# Redesigning a minibinder against the potassium transporter TrkA

The target is the potassium transporter TrkA from Verrucomicrobiae.

Target sequence: MKFCIIGLGTFGTHLARQLARDGHEVVAVDNNPAHIHALKDEIEYLILADCTDLNAFHEIPVDACDAVILAIGEDFEASLSVAGNLQQLGAKRIISRIINPLHGRLLKLLKIDELMIPEAMAAAWLTRSLKSPDLIDSLDLGGGYEIAQVLAPPAFVGKTLQDVGLRSKYDLNLVTIAKGRGTTALSSTRQSISKVLGIPLPDRVFESDDILVLFGYGKDVRRMMRDHNVG

Starting binder: SAVEEAARRFRLLIRRLRDDSGSGSASIELLSASESESGFLRFRFRFRSRSSGRIFFVVVIRRADDDNDDALYRLFRRVLN

Modelled complex:
Amino acid sequence: MKFCIIGLGTFGTHLARQLARDGHEVVAVDNNPAHIHALKDEIEYLILADCTDLNAFHEIPVDACDAVILAIGEDFEASLSVAGNLQQLGAKRIISRIINPLHGRLLKLLKIDELMIPEAMAAAWLTRSLKSPDLIDSLDLGGGYEIAQVLAPPAFVGKTLQDVGLRSKYDLNLVTIAKGRGTTALSSTRQSISKVLGIPLPDRVFESDDILVLFGYGKDVRRMMRDHNVG
Amino acid sequence: SAVEEAARRFRLLIRRLRDDSGSGSASIELLSASESESGFLRFRFRFRSRSSGRIFFVVVIRRADDDNDDALYRLFRRVLN
Repeated sequence: MKFCIIGLGTFGTHLARQLARDGHEVVAVDNNPAHIHALKDEIEYLILADCTDLNAFHEIPVDACDAVILAIGEDFEASLSVAGNLQQLGAKRIISRIINPLHGRLLKLLKIDELMIPEAMAAAWLTRSLKSPDLIDSLDLGGGYEIAQVLAPPAFVGKTLQDVGLRSKYDLNLVTIAKGRGTTALSSTRQSISKVLGIPLPDRVFESDDILVLFGYGKDVRRMMRDHNVG
Repeated sequence: SAVEEAARRFRLLIRRLRDDSGSGSASIELLSASESESGFLRFRFRFRSRSSGRIFFVVVIRRADDDNDDALYRLFRRVLN
């Protein structure tokens, strides 16, 4: 796929790198030469331009990109100007970060509906991690249900799935067991999982490095964790 | 023309910066220069990264009446240093 990243601050730079590492074609655009230079080893095609000027966009192939990402993080007027320019040029898909609530409302009036707040997403992930040190990640499914990744409690090690009674005691379903390389508090992804072990058998003995993938109510996940975490 | 004048200015600047660095390496090359009907200048440069040796390309887009080369000069200096 081909992506255009406009705004190469911290977020835009990380996004460009990850998309390029995943094998996508990336065009990275910024008016700051230091930001351009920072990507020299990972991005082959860089554009030094001021995107707030509509006429500069004639040289940016936005209509050839599968998506254009507005990653401008501080200048909301510049972001709005670029958004309007992208719409005039027929960009297929526009995804924008929101700098503040007014900026978000104005983008919606322009009918740009794919909006994100990277800082809020990271803060929410870190908050969950700090509240629950043994909780690696969780996916909210609605209605109080979640899929949670937790480190196996020490009390489970050496016991079988049948012995610990996840379903009978906690109303939790063990979806699978995984192994990881470690957990980082700065990651909102499942980068800590390196291997999924498939469907667990009732006689499988838990190991200290097991990551449990659980389905159930979030309250039941936390209750199970409290029951086995004496610290 | 504005594009030809700017291109000549950039080639001289690249040569001067290269000479000051003491390197005989061709780390920066202007590949093409063009002017659009709307009065914008487009310059395509090929750069060699000193840290990795990789080739990367930068397209510089600016208005024809903009004679402020500071951003491009800073980019050249970073590549050559």

All structures and binding effects described here are computed predictions, not measurements.

## 1. Phe57 to His

The predicted effect of Phe57 to His is an increase in binding. This position on the binder's third strand only grazes target Glu44 and Leu46, before and after the swap. A smaller, more polar ring may sit more comfortably near a carboxylate, but the contacts do not explain the gain. His57 becomes part of the parent sequence.

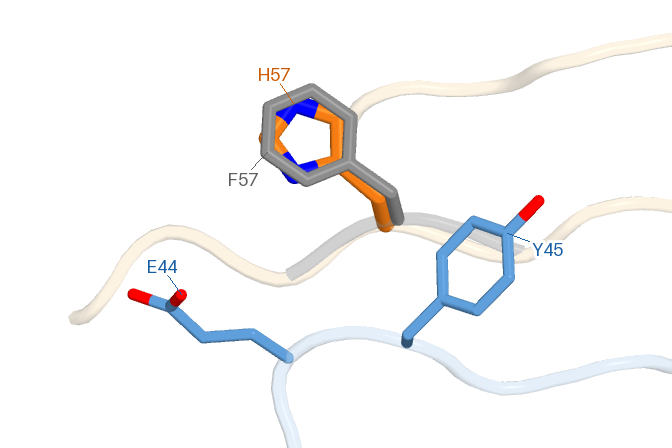
Phe57 to His near target Glu44 and Tyr45, with the old side chain gray, the new one orange and target residues blue. Dashes in these pictures mark polar contacts in a single prediction; only those that persist from model to model count as bonds in the text.

## 2. Ser23 to Gly

Built from the parent sequence, the Ser23 to Gly variant is predicted to be neither a stronger nor a weaker binder. Neither residue makes a lasting contact with the target from this loop, so the hydroxyl seems dispensable. The parent keeps Ser23.

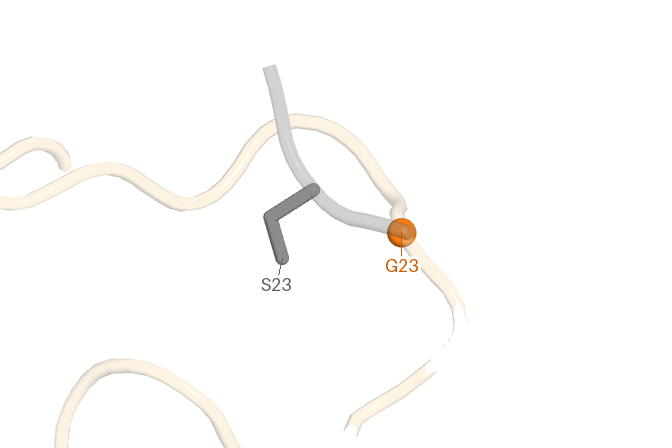
Ser23 to Gly, with no target residue close enough to draw.

## 3. Arg54 to His

Compared with the parent, Arg54 to His gives equivalent predicted binding. On the third strand, the arginine only brushes target Asp41, whereas histidine packs against it and hydrogen-bonds to the backbone of target Lys40. Elsewhere, binder Ser36 loses its hydrogen bond to target Glu59, so gains and losses may cancel. Arg54 stays.

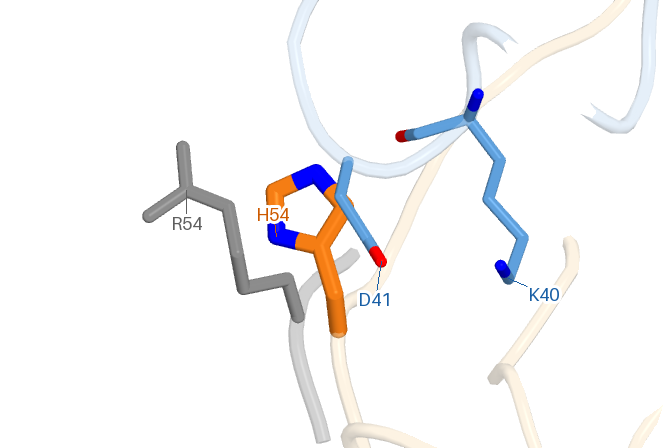
Arg54 to His beside target Lys40 and Asp41.

## 4. Ile61 to Trp

With Ile61 to Trp, predicted binding deteriorates sharply. Also on the third strand, Ile61 nestles among target Ile47, Ala49, Ala56, Glu59 and Ile60, while its backbone hydrogen-bonds to target Leu48. The variant cannot be placed reliably on the target. The likely explanation is that the indole overfills this largely nonpolar pocket and disturbs the strand pairing beside it. The parent is unchanged.

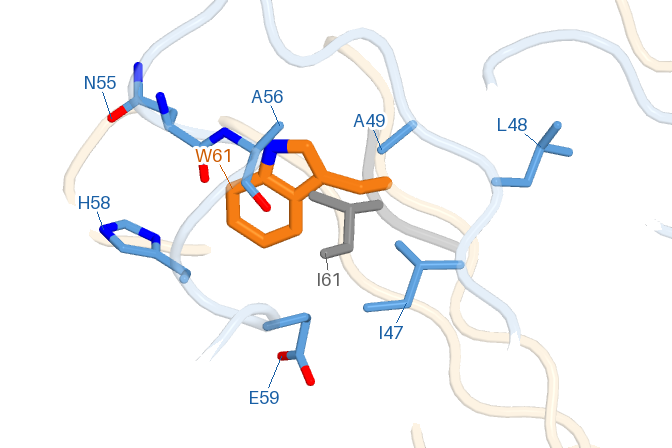
Ile61 to Trp among target Ile47, Leu48, Ala49, Ala56 and Glu59.

## 5. Ser36 to Glu

After Ser36 to Glu, the binder is expected to hold the target less tightly. The first-strand serine hydrogen-bonds to target Glu59, and the swap puts a negative charge beside that carboxylate. Binder Ile61 also loses its packing against target Ile47. Variant 3 gave up the same hydrogen bond at no net cost, so repulsion is the more plausible cause. Ser36 is retained.

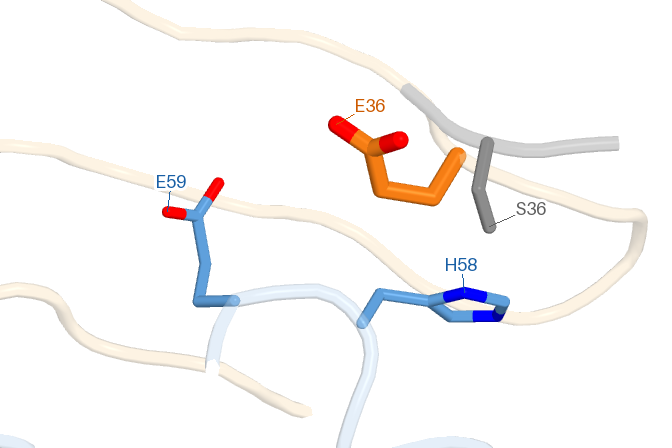
Ser36 to Glu beside target His58 and Glu59.

## 6. Phe40 to Ser, Ile61 to Gly and Arg78 to Gly

Carrying Phe40 to Ser, Ile61 to Gly and Arg78 to Gly, the binder is predicted to attach far less firmly. In the parent, Phe40 on the second strand covers target Asp53, Asn55 and Ala56, and Ile61 fills its pocket. Arg78, on the second helix, lies against target Ala34 and His37 and forms a backbone hydrogen bond with the latter.

No dependable binding mode emerges for the variant. Each swap strips away packing surface, but their shares of the loss cannot be separated. None is kept.

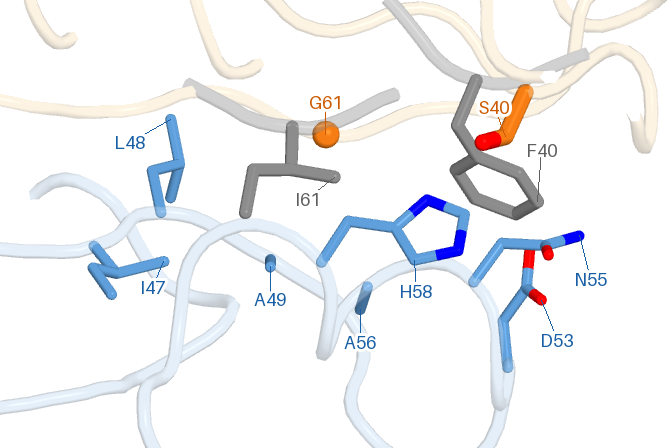
Ile61 to Gly and Phe40 to Ser, near target Ile47, Ala49, Asp53, Asn55 and Ala56.

## 7. Ser52 to Arg

For Ser52 to Arg, the computed change is a decrease in binding. This loop serine hydrogen-bonds to target Asp41. Arginine might seem a natural partner for an aspartate, but it makes only glancing contact and no salt bridge. It is probably too long to engage a carboxylate that serine already reaches. Ser52 remains.

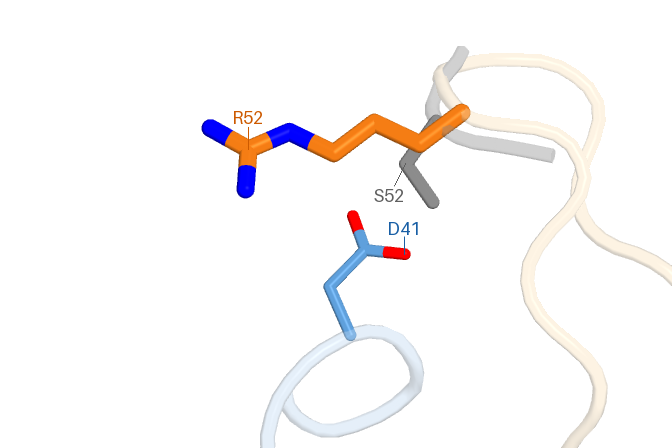
Ser52 to Arg beside target Asp41.

## 8. Glu37 to Pro, Phe40 to Ile and Phe45 to Ser

The variant combining Glu37 to Pro, Phe40 to Ile and Phe45 to Ser is predicted to be a much weaker binder. Its position on the target is uncertain. Of the original residues, only Phe40 has steady target contacts. Proline could distort the loop at 37, and serine at 45 could deprive the second strand of packing within the binder, but this variant cannot single out a cause. The parent stands.

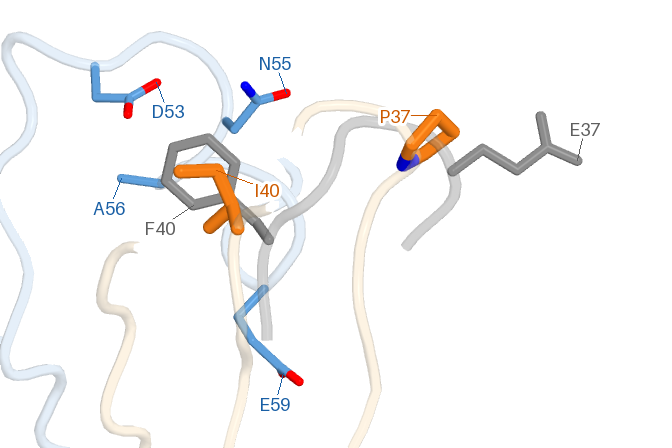
Phe40 to Ile and Glu37 to Pro, with target Asp53, Asn55, Ala56 and Glu59.

## 9. Leu75 to Val

Relative to the parent, Leu75 to Val produces far looser predicted binding. Leu75 reaches from the second helix to target Pro33, and with valine there is no convincing model of the complex. Valine is shorter, and its beta branch suits a helix poorly, so it may both fall short of the proline and unsettle the helix. Leu75 is retained.

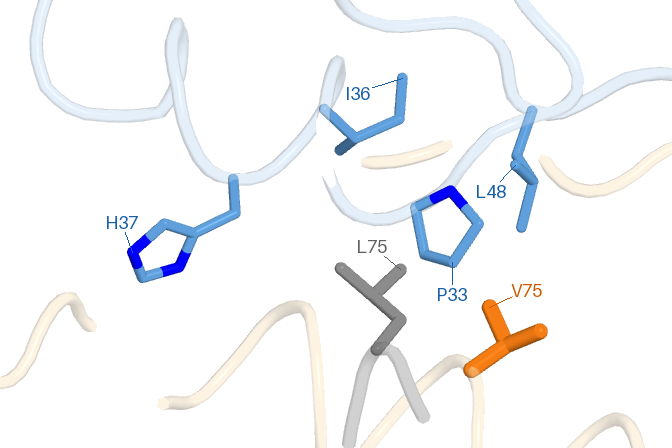
Leu75 to Val near target Pro33, Ile36, His37 and Leu48.

## 10. Ile61 to Met

Under Ile61 to Met, modelled binding falls below that of the parent. Methionine preserves the backbone pairing with target Leu48 and still meets Ala49 and Glu59, but loses target Ile47, Ala56 and Ile60. The penalty is milder than with tryptophan. Both results suggest that hydrophobicity is not enough, and that the pocket prefers the compact, branched shape of isoleucine, which stays.

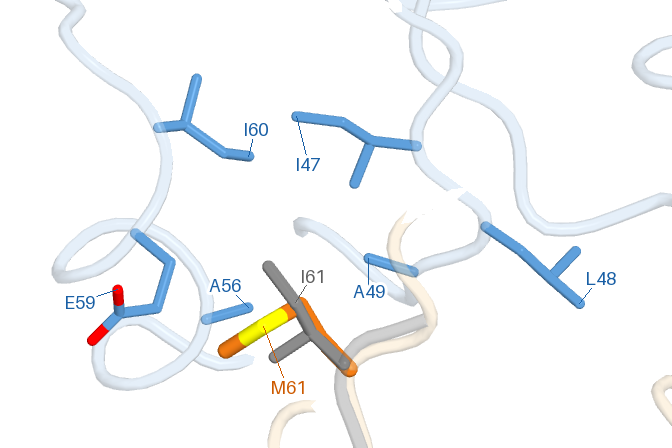
Ile61 to Met among target Ile47, Leu48, Ala49, Ala56, Glu59 and Ile60.

## 11. Arg78 to Glu

Following Arg78 to Glu, the binder should, by prediction, bind less tightly. Glutamate keeps the packing and backbone hydrogen bond with target His37 but no longer meets target Ala34. The shorter side chain presumably covers less of this target helix, and the reversed charge may also matter. The parent keeps Arg78.

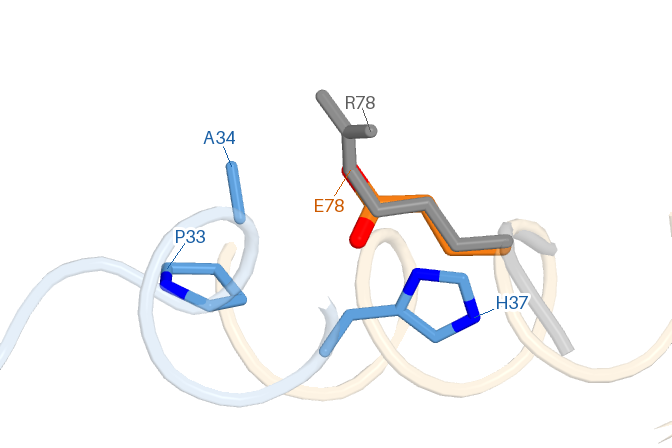
Arg78 to Glu facing target Pro33, Ala34 and His37.

## 12. Phe40 to Ile

Carrying Phe40 to Ile alone, the binder is expected to attach more firmly. Isoleucine keeps target Asn55 and Ala56 and trades Asp53 for Glu59. Binder Arg63 now packs against target Asp53, while binder Ser36 loses its hydrogen bond to Glu59.

Isoleucine favors strand geometry and may fit this target helix better than a flat ring does. The result also suggests that the loss in variant 8 involved its other swaps. Ile40 joins the parent sequence.

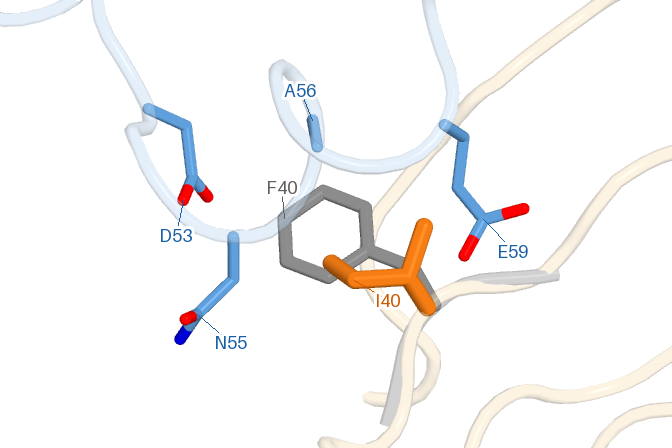
Phe40 to Ile against target Asp53, Asn55, Ala56 and Glu59.

## 13. Ser38 to Gln, Val58 to Ile and Ile61 to Arg

The predicted result of Ser38 to Gln, Val58 to Ile and Ile61 to Arg is a large decrease in binding. In the parent, loop residue Ser38 rests on target Asn55, and third-strand Val58 on target Ile36 and Leu46. The variant finds no well-defined placement. A long, charged arginine in the pocket at 61 is the obvious suspect, though the added bulk at 38 and 58 could contribute. All are set aside.

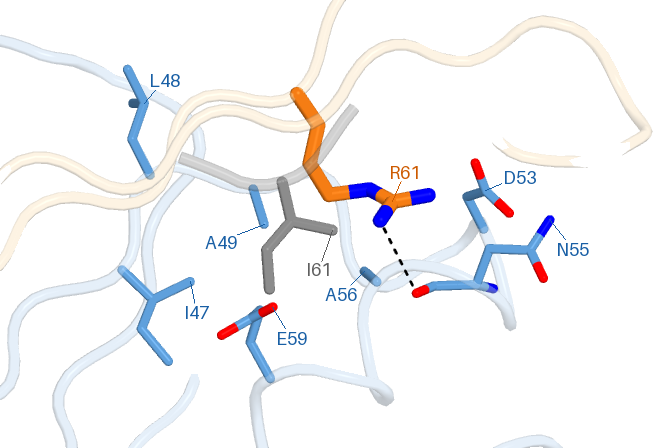
Ile61 to Arg near target Ile47, Leu48, Ala49, Ala56 and Glu59.

## 14. Ser49 to Leu, Leu72 to Val and Leu80 to Phe

The variant with Ser49 to Leu, Leu72 to Val and Leu80 to Phe is predicted to be a stronger binder than its parent. Position 49, on the second strand, packs against target Lys40 either way, and leucine may better cover the lysine's aliphatic stem. On the second helix, position 72 still only skims target Leu48, and 80 remains without a lasting contact.

Elsewhere, binder Arg54 gains a salt bridge to target Asp41 as binder Ser52 loses its hydrogen bond there. Binder Ile61 regains target Ile60, and binder Leu75 picks up target Ile36. This looks like a subtle reseating of the interface, for which no single swap can be credited. All three are carried forward.

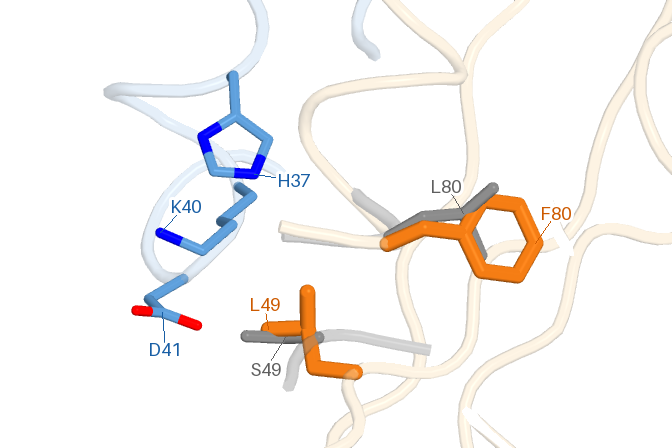
Ser49 to Leu and Leu80 to Phe, with target His37, Lys40 and Asp41.

## 15. Ser38 to Asp, Phe56 to Val and Ile61 to Glu

Together, Ser38 to Asp, Phe56 to Val and Ile61 to Glu produce much looser computed binding. The modelled complex is too uncertain to show new contacts. Valine shrinks the third-strand side chain that packs on target Lys40, while both new carboxylates would face the target's acidic stretch from Asp53 to Glu59. Any of these could hurt, and the parent is unchanged.

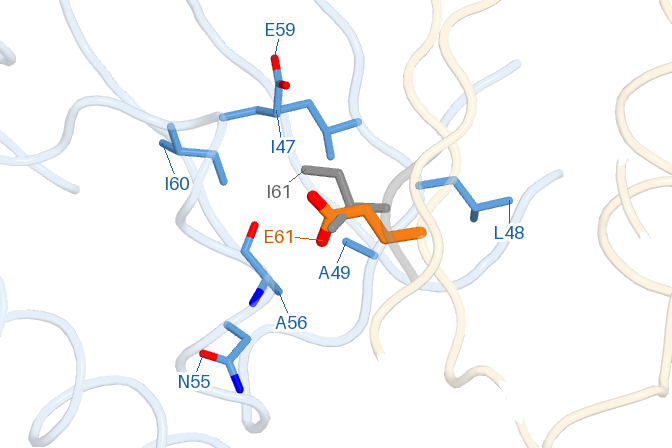
Ile61 to Glu near target Ile47, Leu48, Ala49, Ala56, Glu59 and Ile60.

## 16. Arg62 to Lys

With Arg62 to Lys, predicted binding holds steady. Neither side chain engages the target consistently from this third-strand position, and the charge is conserved. Neighboring binder Ile61 picks up target Ala49 without evident benefit. Arg62 stays.

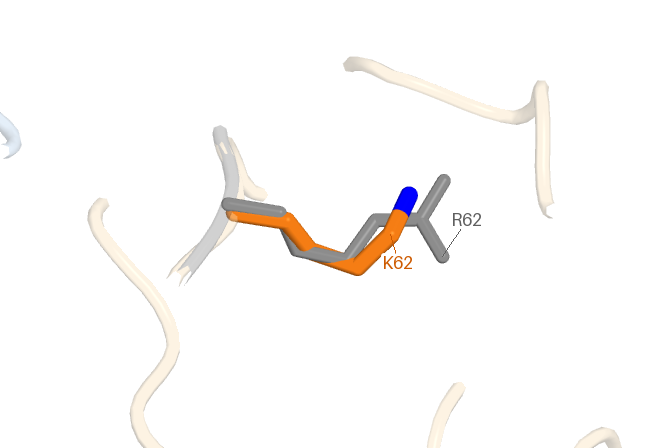
Arg62 to Lys, with no target residue within drawing distance.

## 17. Ser38 to Gln, Arg54 to Lys and Leu75 to Pro

After Ser38 to Gln, Arg54 to Lys and Leu75 to Pro, the binder is expected to bind far less tightly. It has no trustworthy orientation on the target. Proline probably disrupts the second helix where Leu75 meets target Pro33 and Ile36, consistent with the sensitivity seen with valine. The other swaps could also disturb contacts with target Asn55 and Asp41, so the blame is not isolated. None is retained.

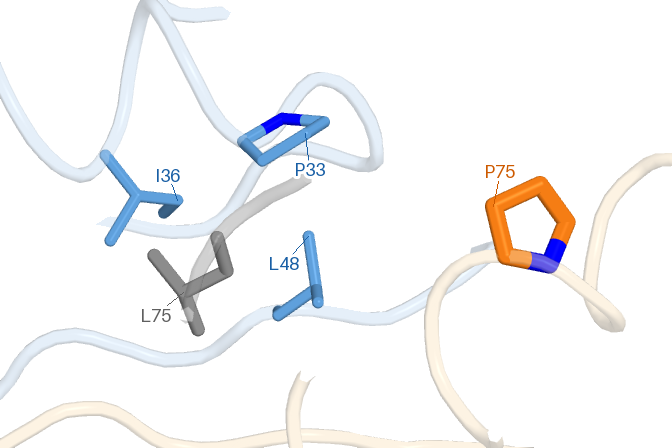
Leu75 to Pro near target Pro33, Ile36 and Leu48, with the variant superposed on the earlier design's pose.

## 18. Leu17 to Gln

Carrying Leu17 to Gln, the binder is predicted to attach less firmly. Neither residue has a steady target contact from the first helix, yet the interface shifts. Binder His57 gains backbone hydrogen bonds with target Glu44 and Leu46, and binder Arg54 meets target Glu42 but loses its Asp41 salt bridge. Binder Ile61 and Leu75 lose target Ile60 and Ile36, respectively. A polar residue may loosen the binder's own packing and so alter its seating. Leu17 is kept.

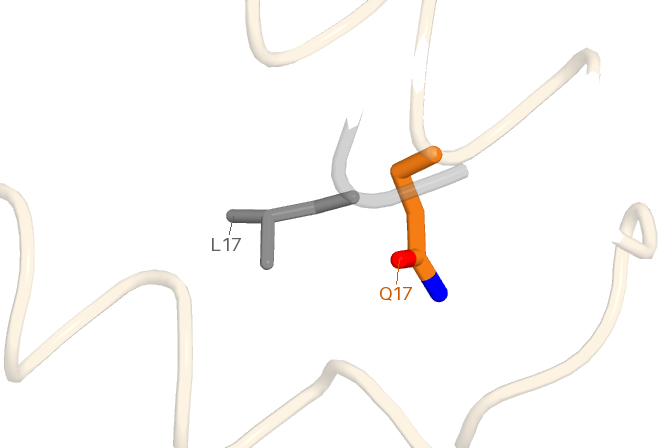
Leu17 to Gln, with the old binder superposed on the new pose and no target residue near enough to draw.

## The final design

The best design is variant 14, which carries Phe40 to Ile, Ser49 to Leu, Phe57 to His, Leu72 to Val and Leu80 to Phe. It is predicted to bind far better than the starting binder, and its interface is modelled with confidence.

Final binder: SAVEEAARRFRLLIRRLRDDSGSGSASIELLSASESESGILRFRFRFRLRSSGRIFHVVVIRRADDDNDDAVYRLFRRVFN

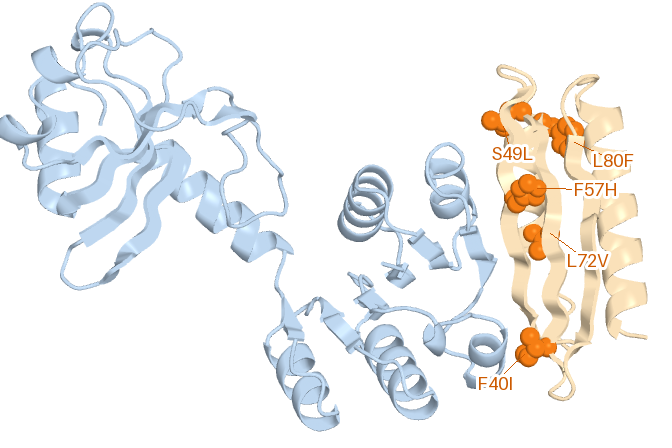
The whole final complex, with the target pale blue, the binder pale orange and side chains that differ from the start as orange spheres.

## What this target wants

The predictions favor a binder strand paired with the target's strand, here through the backbones of binder Val59 and Ile61 with target Leu46 and Leu48. Binder Val58 and Val60 add nonpolar packing alongside. Compact, branched isoleucines are preferred at 61, in the pocket by target Ile47 and Ala56, and at 40, against target Asn55, Ala56 and Glu59.

On the binder's second helix, the models favor leucine at 75 against target Pro33 and Ile36, and the long arginine at 78 against target Ala34 and His37. In the best design, binder Leu49 and Phe56 pack on target Lys40, and binder Arg54 pairs with target Asp41. Histidine is preferred to phenylalanine at 57, for reasons the contacts leave open.

The predictions argue against a bulky or unbranched replacement at binder position 61, valine at 75, arginine at 52, and glutamate at 78 or at 36 beside target Glu59. They also favor keeping leucine at 17, since a residue away from the interface can still affect how the binder sits.